Changing a nanobody at the surface of a type IV secretion protein

A tyrosine projects from a helix at our binding site, with a phenylalanine beside it and an arginine one turn along. The target is an alphaproteobacterial inner membrane channel protein for type IV secretion of the T-DNA complex, and the binder is a nanobody. All structures and binding outcomes here come from computation, not measurement.

Target: MAALTPLKTVEPFVIRVDRATGAVDVARGLSAESGPVQYEEAVSKYFLARYVRAREGYLDAAARENFRLVSILSGPEAQQRWAEQFRGTNPSSPQNLYGPQAEAVASIRTVAFINPEVATVRYRLTVRRAHQSEQSDWIATIRFAYSRAPLTEADRLLNPLGFQVLSYRSDPEVIP

Starting nanobody: EVQLVESGGGLVQAGGSLRLSCVASGITISDSLMAWYRQPPGNERDWVATILFKSTDYADSVKGRFTVSRDNAKNTLYLQMNSLEPEDTATYYCWDFDRDIWGQGTLVTVSS

Numbering is sequential along each chain rather than by an antibody scheme, and residues are the binder's unless marked as the target's. Each trial is compared with the parent sequence, the best design so far.

Trial 1. Predicted affinity for F53G/S55A/D100E goes down. In CDR2 of the parent sequence, F53 rests against target A42 and V43, and S55 against target Y39, while D100 in CDR3 has no stable partner. The variant cannot be placed reliably. Removing the ring may cost packing, but the three changes cannot be separated.

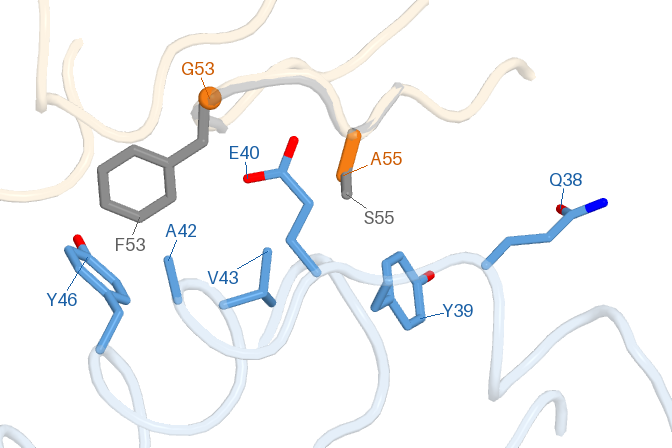
F53G and S55A overlaid on the parent pose, with old side chains gray, new ones orange, and target residues including Y39, A42 and V43 blue. Only one of the repeated predictions is pictured each time, with dashes for its possible hydrogen bonds; the discussion ignores those that don't recur across predictions.

Trial 2. The D31H/W95Y/F97L variant is predicted to bind worse. D31 in CDR1 only grazes target Y46, but in CDR3, W95 covers target L157 and F97 spans target Y46, R50, L157, L158 and P160. Both rings are replaced by smaller groups, which may be why no dependable binding mode emerges.

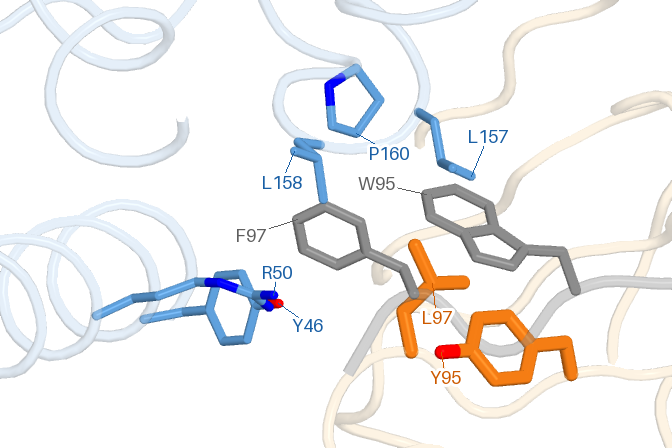
W95Y and F97L with target Y46, R50, L157, L158 and P160.

Trial 3. Here D57Y/D98L lowers predicted binding. D57 in CDR2 scarcely reaches target Y39 and L161, whereas D98 in CDR3 hydrogen-bonds to target Y46 and forms a salt bridge with target R50. Leucine can do neither, though the variant's placement is too uncertain to assign blame.

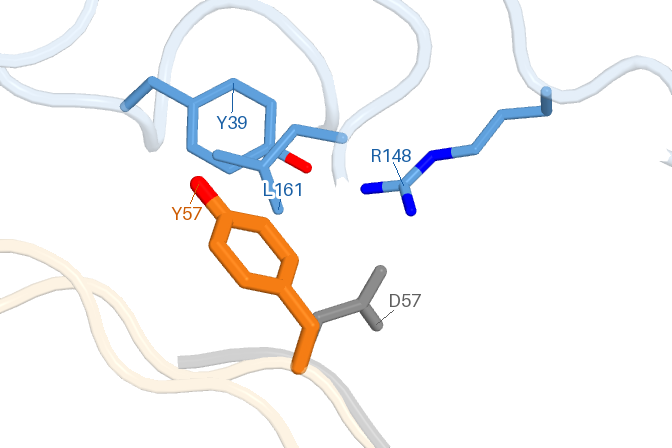
D57Y overlaid on the parent pose, with target Y39, R148 and L161.

Trial 4. With F97V/R99S/D100R, predicted affinity improves greatly over the parent sequence. V97 keeps only target L158 from the former ring's partners, and position 99 still has no lasting contact. R100 now lies along target L158 and forms a salt bridge with target E65. The binder moves, bringing L52 onto target F47, F53 onto target Y46, and W95 into a hydrogen bond with the backbone of target L157. The charge pair and the new seating may both contribute. All three changes carry forward.

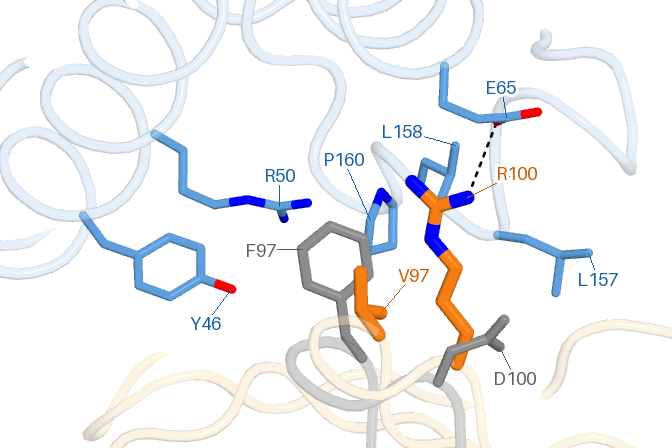
F97V and D100R with target Y46, R50, E65 and L158.

Trial 5. As for W95V, the binder is expected to end up binding far worse. Tryptophan offers target L157 both a broad surface and a hydrogen bond to its backbone. Valine is much shorter and has no side-chain donor, which probably explains why the model finds no convincing placement.

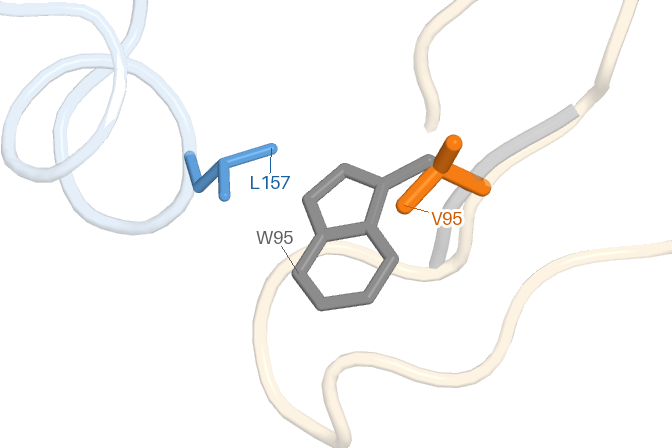
W95V overlaid on the parent pose, with target L157.

Trial 6. For V97M, the computed verdict is a large loss. Valine contacts only target L158, while methionine also reaches target Y46, F47 and R50. However, the binder shifts and L52 leaves target F47. More contacts need not mean a better fit: the longer side chain may push its neighbours out of place.

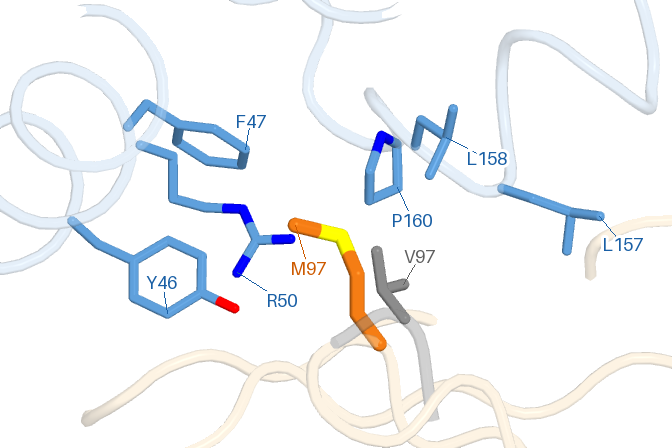
V97M with target Y46, F47, R50 and L158.

Trial 7. Predicted affinity for D57N/V97F falls sharply. D57 is only at the fringe of target Y39, R148 and L161, while V97 sits against target L158. The new complex is unresolved. Trial 6 suggests bulk at 97 as the cause, but this trial does not isolate it.

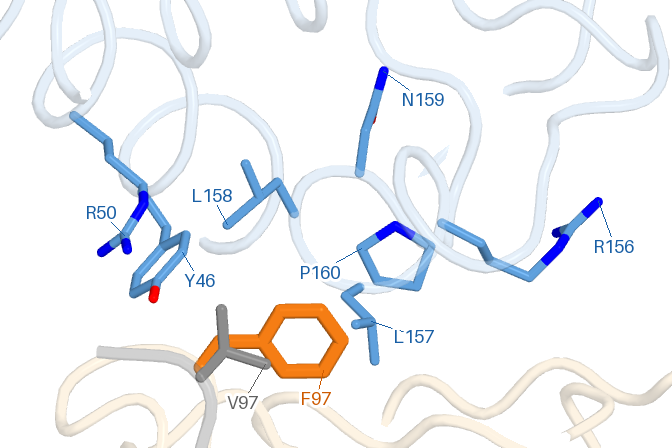
V97F with target Y46, R50, L157, L158 and P160.

Trial 8. The D57I variant is predicted to bind better. Where aspartate hardly met the surface, isoleucine settles against target L161, a natural nonpolar partner. The binder readjusts, and L52 loses target F47, F53 loses target Y46, and D98 loses its hydrogen bond to that tyrosine. The new packing apparently outweighs these costs, and D57I joins the parent sequence.

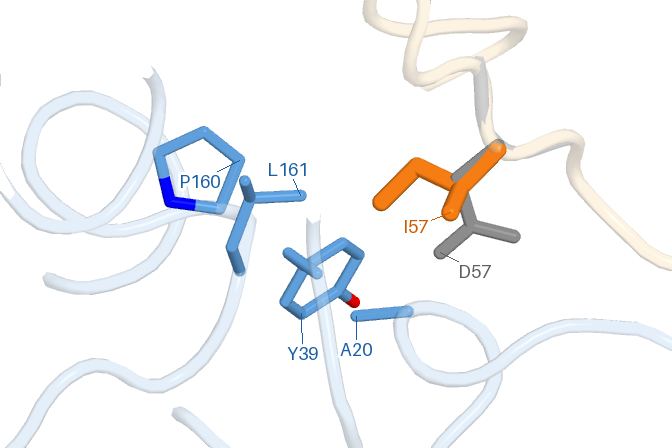
D57I with target Y39, P160 and L161, the earlier binder overlaid on the new pose.

Trial 9. Here I57N/V97F/R100D greatly lowers predicted binding. I57 had contacted target L161, and V97 and R100 had shared target L158. No trustworthy pose results. Polarity at 57, bulk at 97 and reversed charge at 100 are all plausible causes.

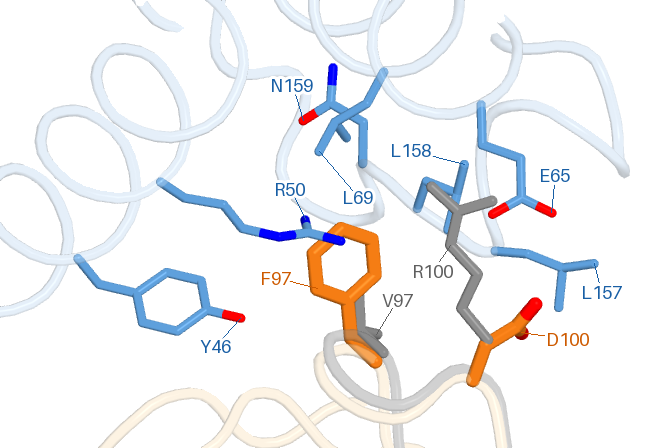
V97F and R100D overlaid on the parent pose, with target R50, E65 and L158.

Trial 10. With S55V/D98A, predicted affinity improves over the parent sequence. V55 keeps serine's contact with target Y39 and adds target L161. A98 gives up the salt bridge to target R50, merely brushing it and target Y46. As the binder shifts, L52 regains target F47 and K54 loses a backbone hydrogen bond to target E40. Added nonpolar packing may explain the gain, and the salt bridge appears dispensable in this setting. Both changes carry forward.

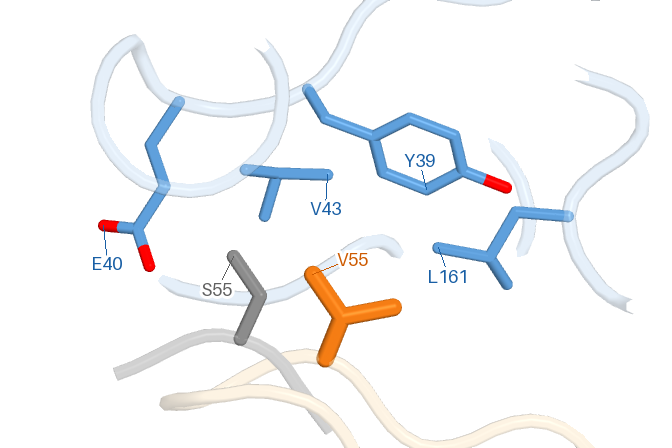
S55V with target Y39, V43 and L161.

Trial 11. As for L33F/F53R, the binder is predicted to bind much worse. L33 in CDR1 fits against target Y46, F47 and P160, and F53 against target A42 and V43. The variant has no reliable placement. Crowding at 33 or a charge against nonpolar surface at 53 could each be responsible.

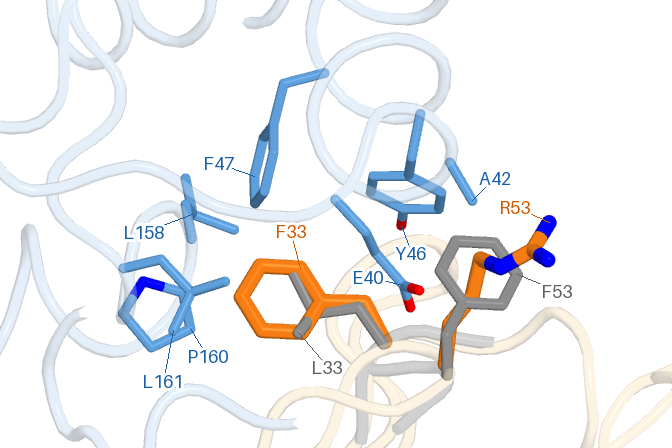
L33F and F53R overlaid on the parent pose, with target A42, Y46, F47 and P160.

Trial 12. F53W is computed to be a loss. Tryptophan retains phenylalanine's contacts with target A42 and V43 and adds target Y46. The binder moves, taking framework E44 away from the like-charged target E153 but also L52 away from target F47. The larger ring seems to disturb more than it adds.

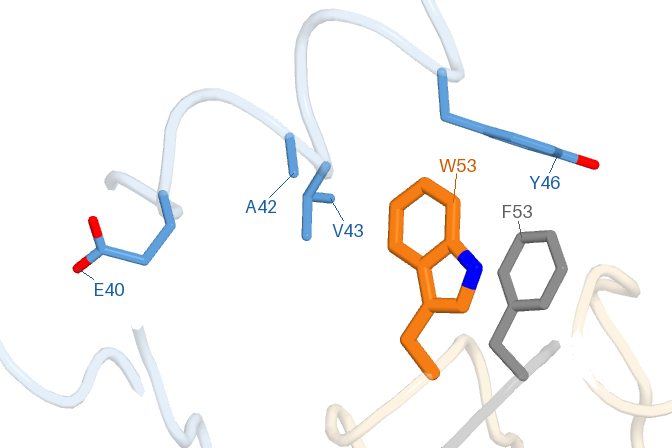
F53W with target A42, V43 and Y46.

Trial 13. Predicted affinity for T56F/V97L/R100K drops steeply, and the pose changes. In CDR2, T56 had no regular partner, and F56 only skims target I15. L97 adds target R50 to the contact with target L158. K100 preserves the salt bridge to target E65 and avoids arginine's closeness to target R50, but loses target L158. Extra length at 97 is again a suspect, though not the only one.

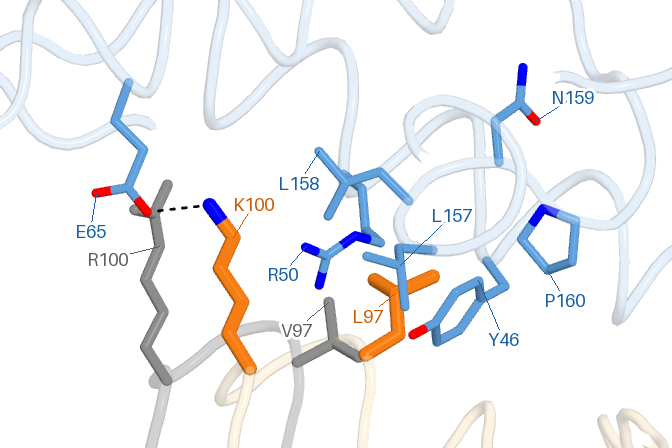
V97L and R100K with target R50, E65 and L158.

Trial 14. The I57G variant is expected to bind worse. In the parent sequence, I57 now contacts target T21 as well as L161. Glycine loses both and barely approaches target V14 in a shifted pose. This suggests that isoleucine contributes packing of its own, beyond removing aspartate's charge.

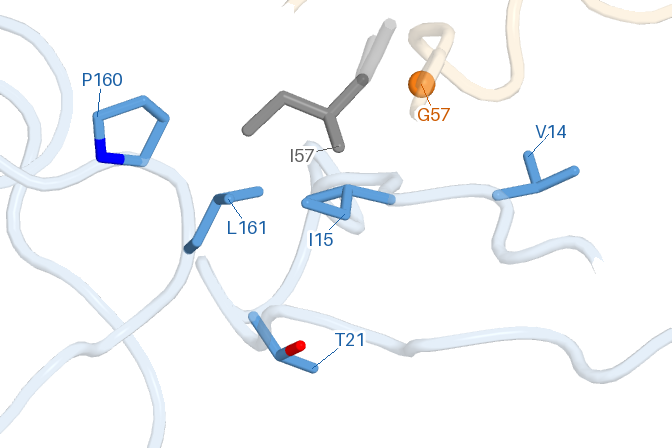
I57G with target V14, T21 and L161.

Trial 15. Here A98Y/R100K lowers predicted binding substantially. Y98 presses against target R50, which alanine scarcely reached, and K100 keeps arginine's contacts with target E65 and L158. The binder shifts, but these contacts do not explain the loss.

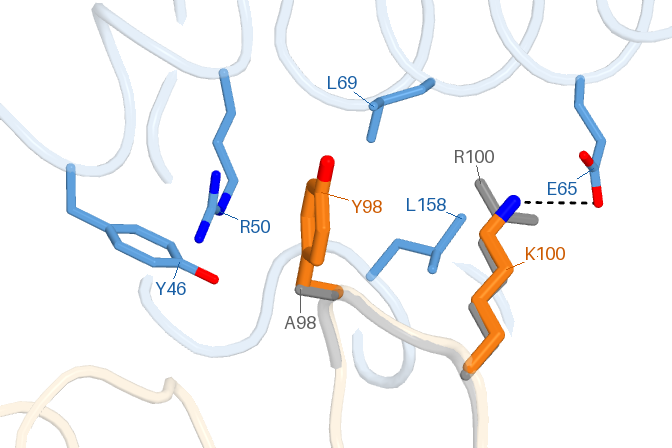
A98Y and R100K with target R50, E65 and L158.

Trial 16. With I57E, predicted affinity falls below that of the parent sequence. Isoleucine's packing on target T21 and L161 gives way to glancing contact with target Y39 and L161. Like aspartate, glutamate seems poorly suited to this largely nonpolar patch.

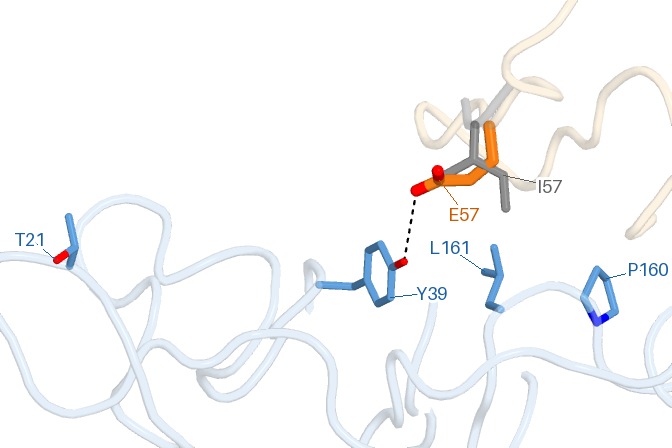
I57E with target T21, Y39 and L161.

Trial 17. As for T50F/W95M, modelled binding ends up far weaker. In CDR2, F50 extends threonine's contact with target P160 to target R156 and L157. M95 still meets target L157 but cannot donate a hydrogen bond to its backbone. The binder shifts, easing like-charge approaches at E44 and R100 but pulling framework W102 off target L157. Losing the tryptophan may matter, as in trial 5, and so may bulk at 50.

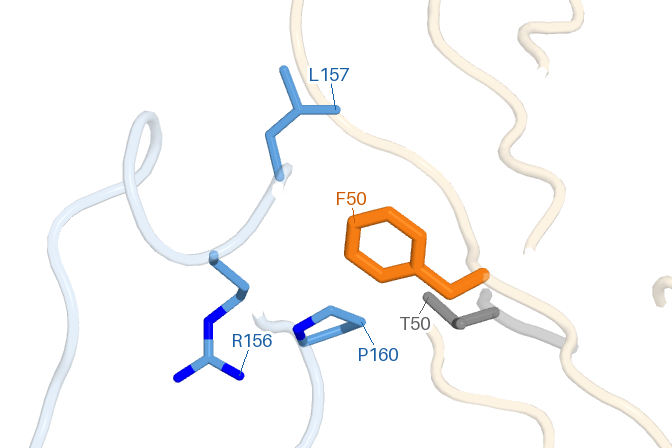
T50F with target R156, L157 and P160.

The best design comes from trial 10 and carries S55V/D57I/F97V/D98A/R99S/D100R. Its interface is modelled with confidence, and it is predicted to bind far better than the starting nanobody.

Final nanobody: EVQLVESGGGLVQAGGSLRLSCVASGITISDSLMAWYRQPPGNERDWVATILFKVTIYADSVKGRFTVSRDNAKNTLYLQMNSLEPEDTATYYCWDVASRIWGQGTLVTVSS

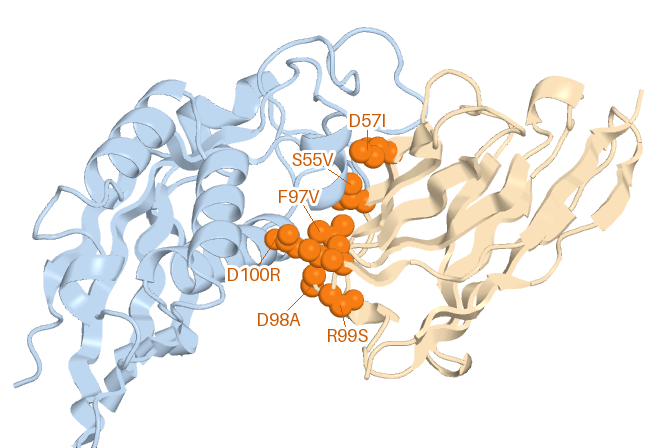
The final complex, with the target pale blue, the binder pale orange and side chains that differ from the start as orange spheres.

The predictions favor a mostly nonpolar interface with closely matched side-chain sizes. Target L157 is best served by tryptophan at 95, which supplies packing and a backbone hydrogen bond, alongside framework Y37 and W102. L33, L52 and F53 together cover target A42, V43, Y46 and F47, while T50 meets target P160 and W47 meets target R156. Branched nonpolar side chains suit target L161 and L158: isoleucine at 57 and valine at 97 have support from single changes. Valine at 55, alanine at 98 and arginine at 100, paired with target E65, are favored only as parts of combined changes.

The predictions argue against valine at 95, a longer side chain at 97, a larger ring at 53, and glycine or an acid at 57. They also caution against judging a change by its added contacts, since these can come at the expense of the fit elsewhere.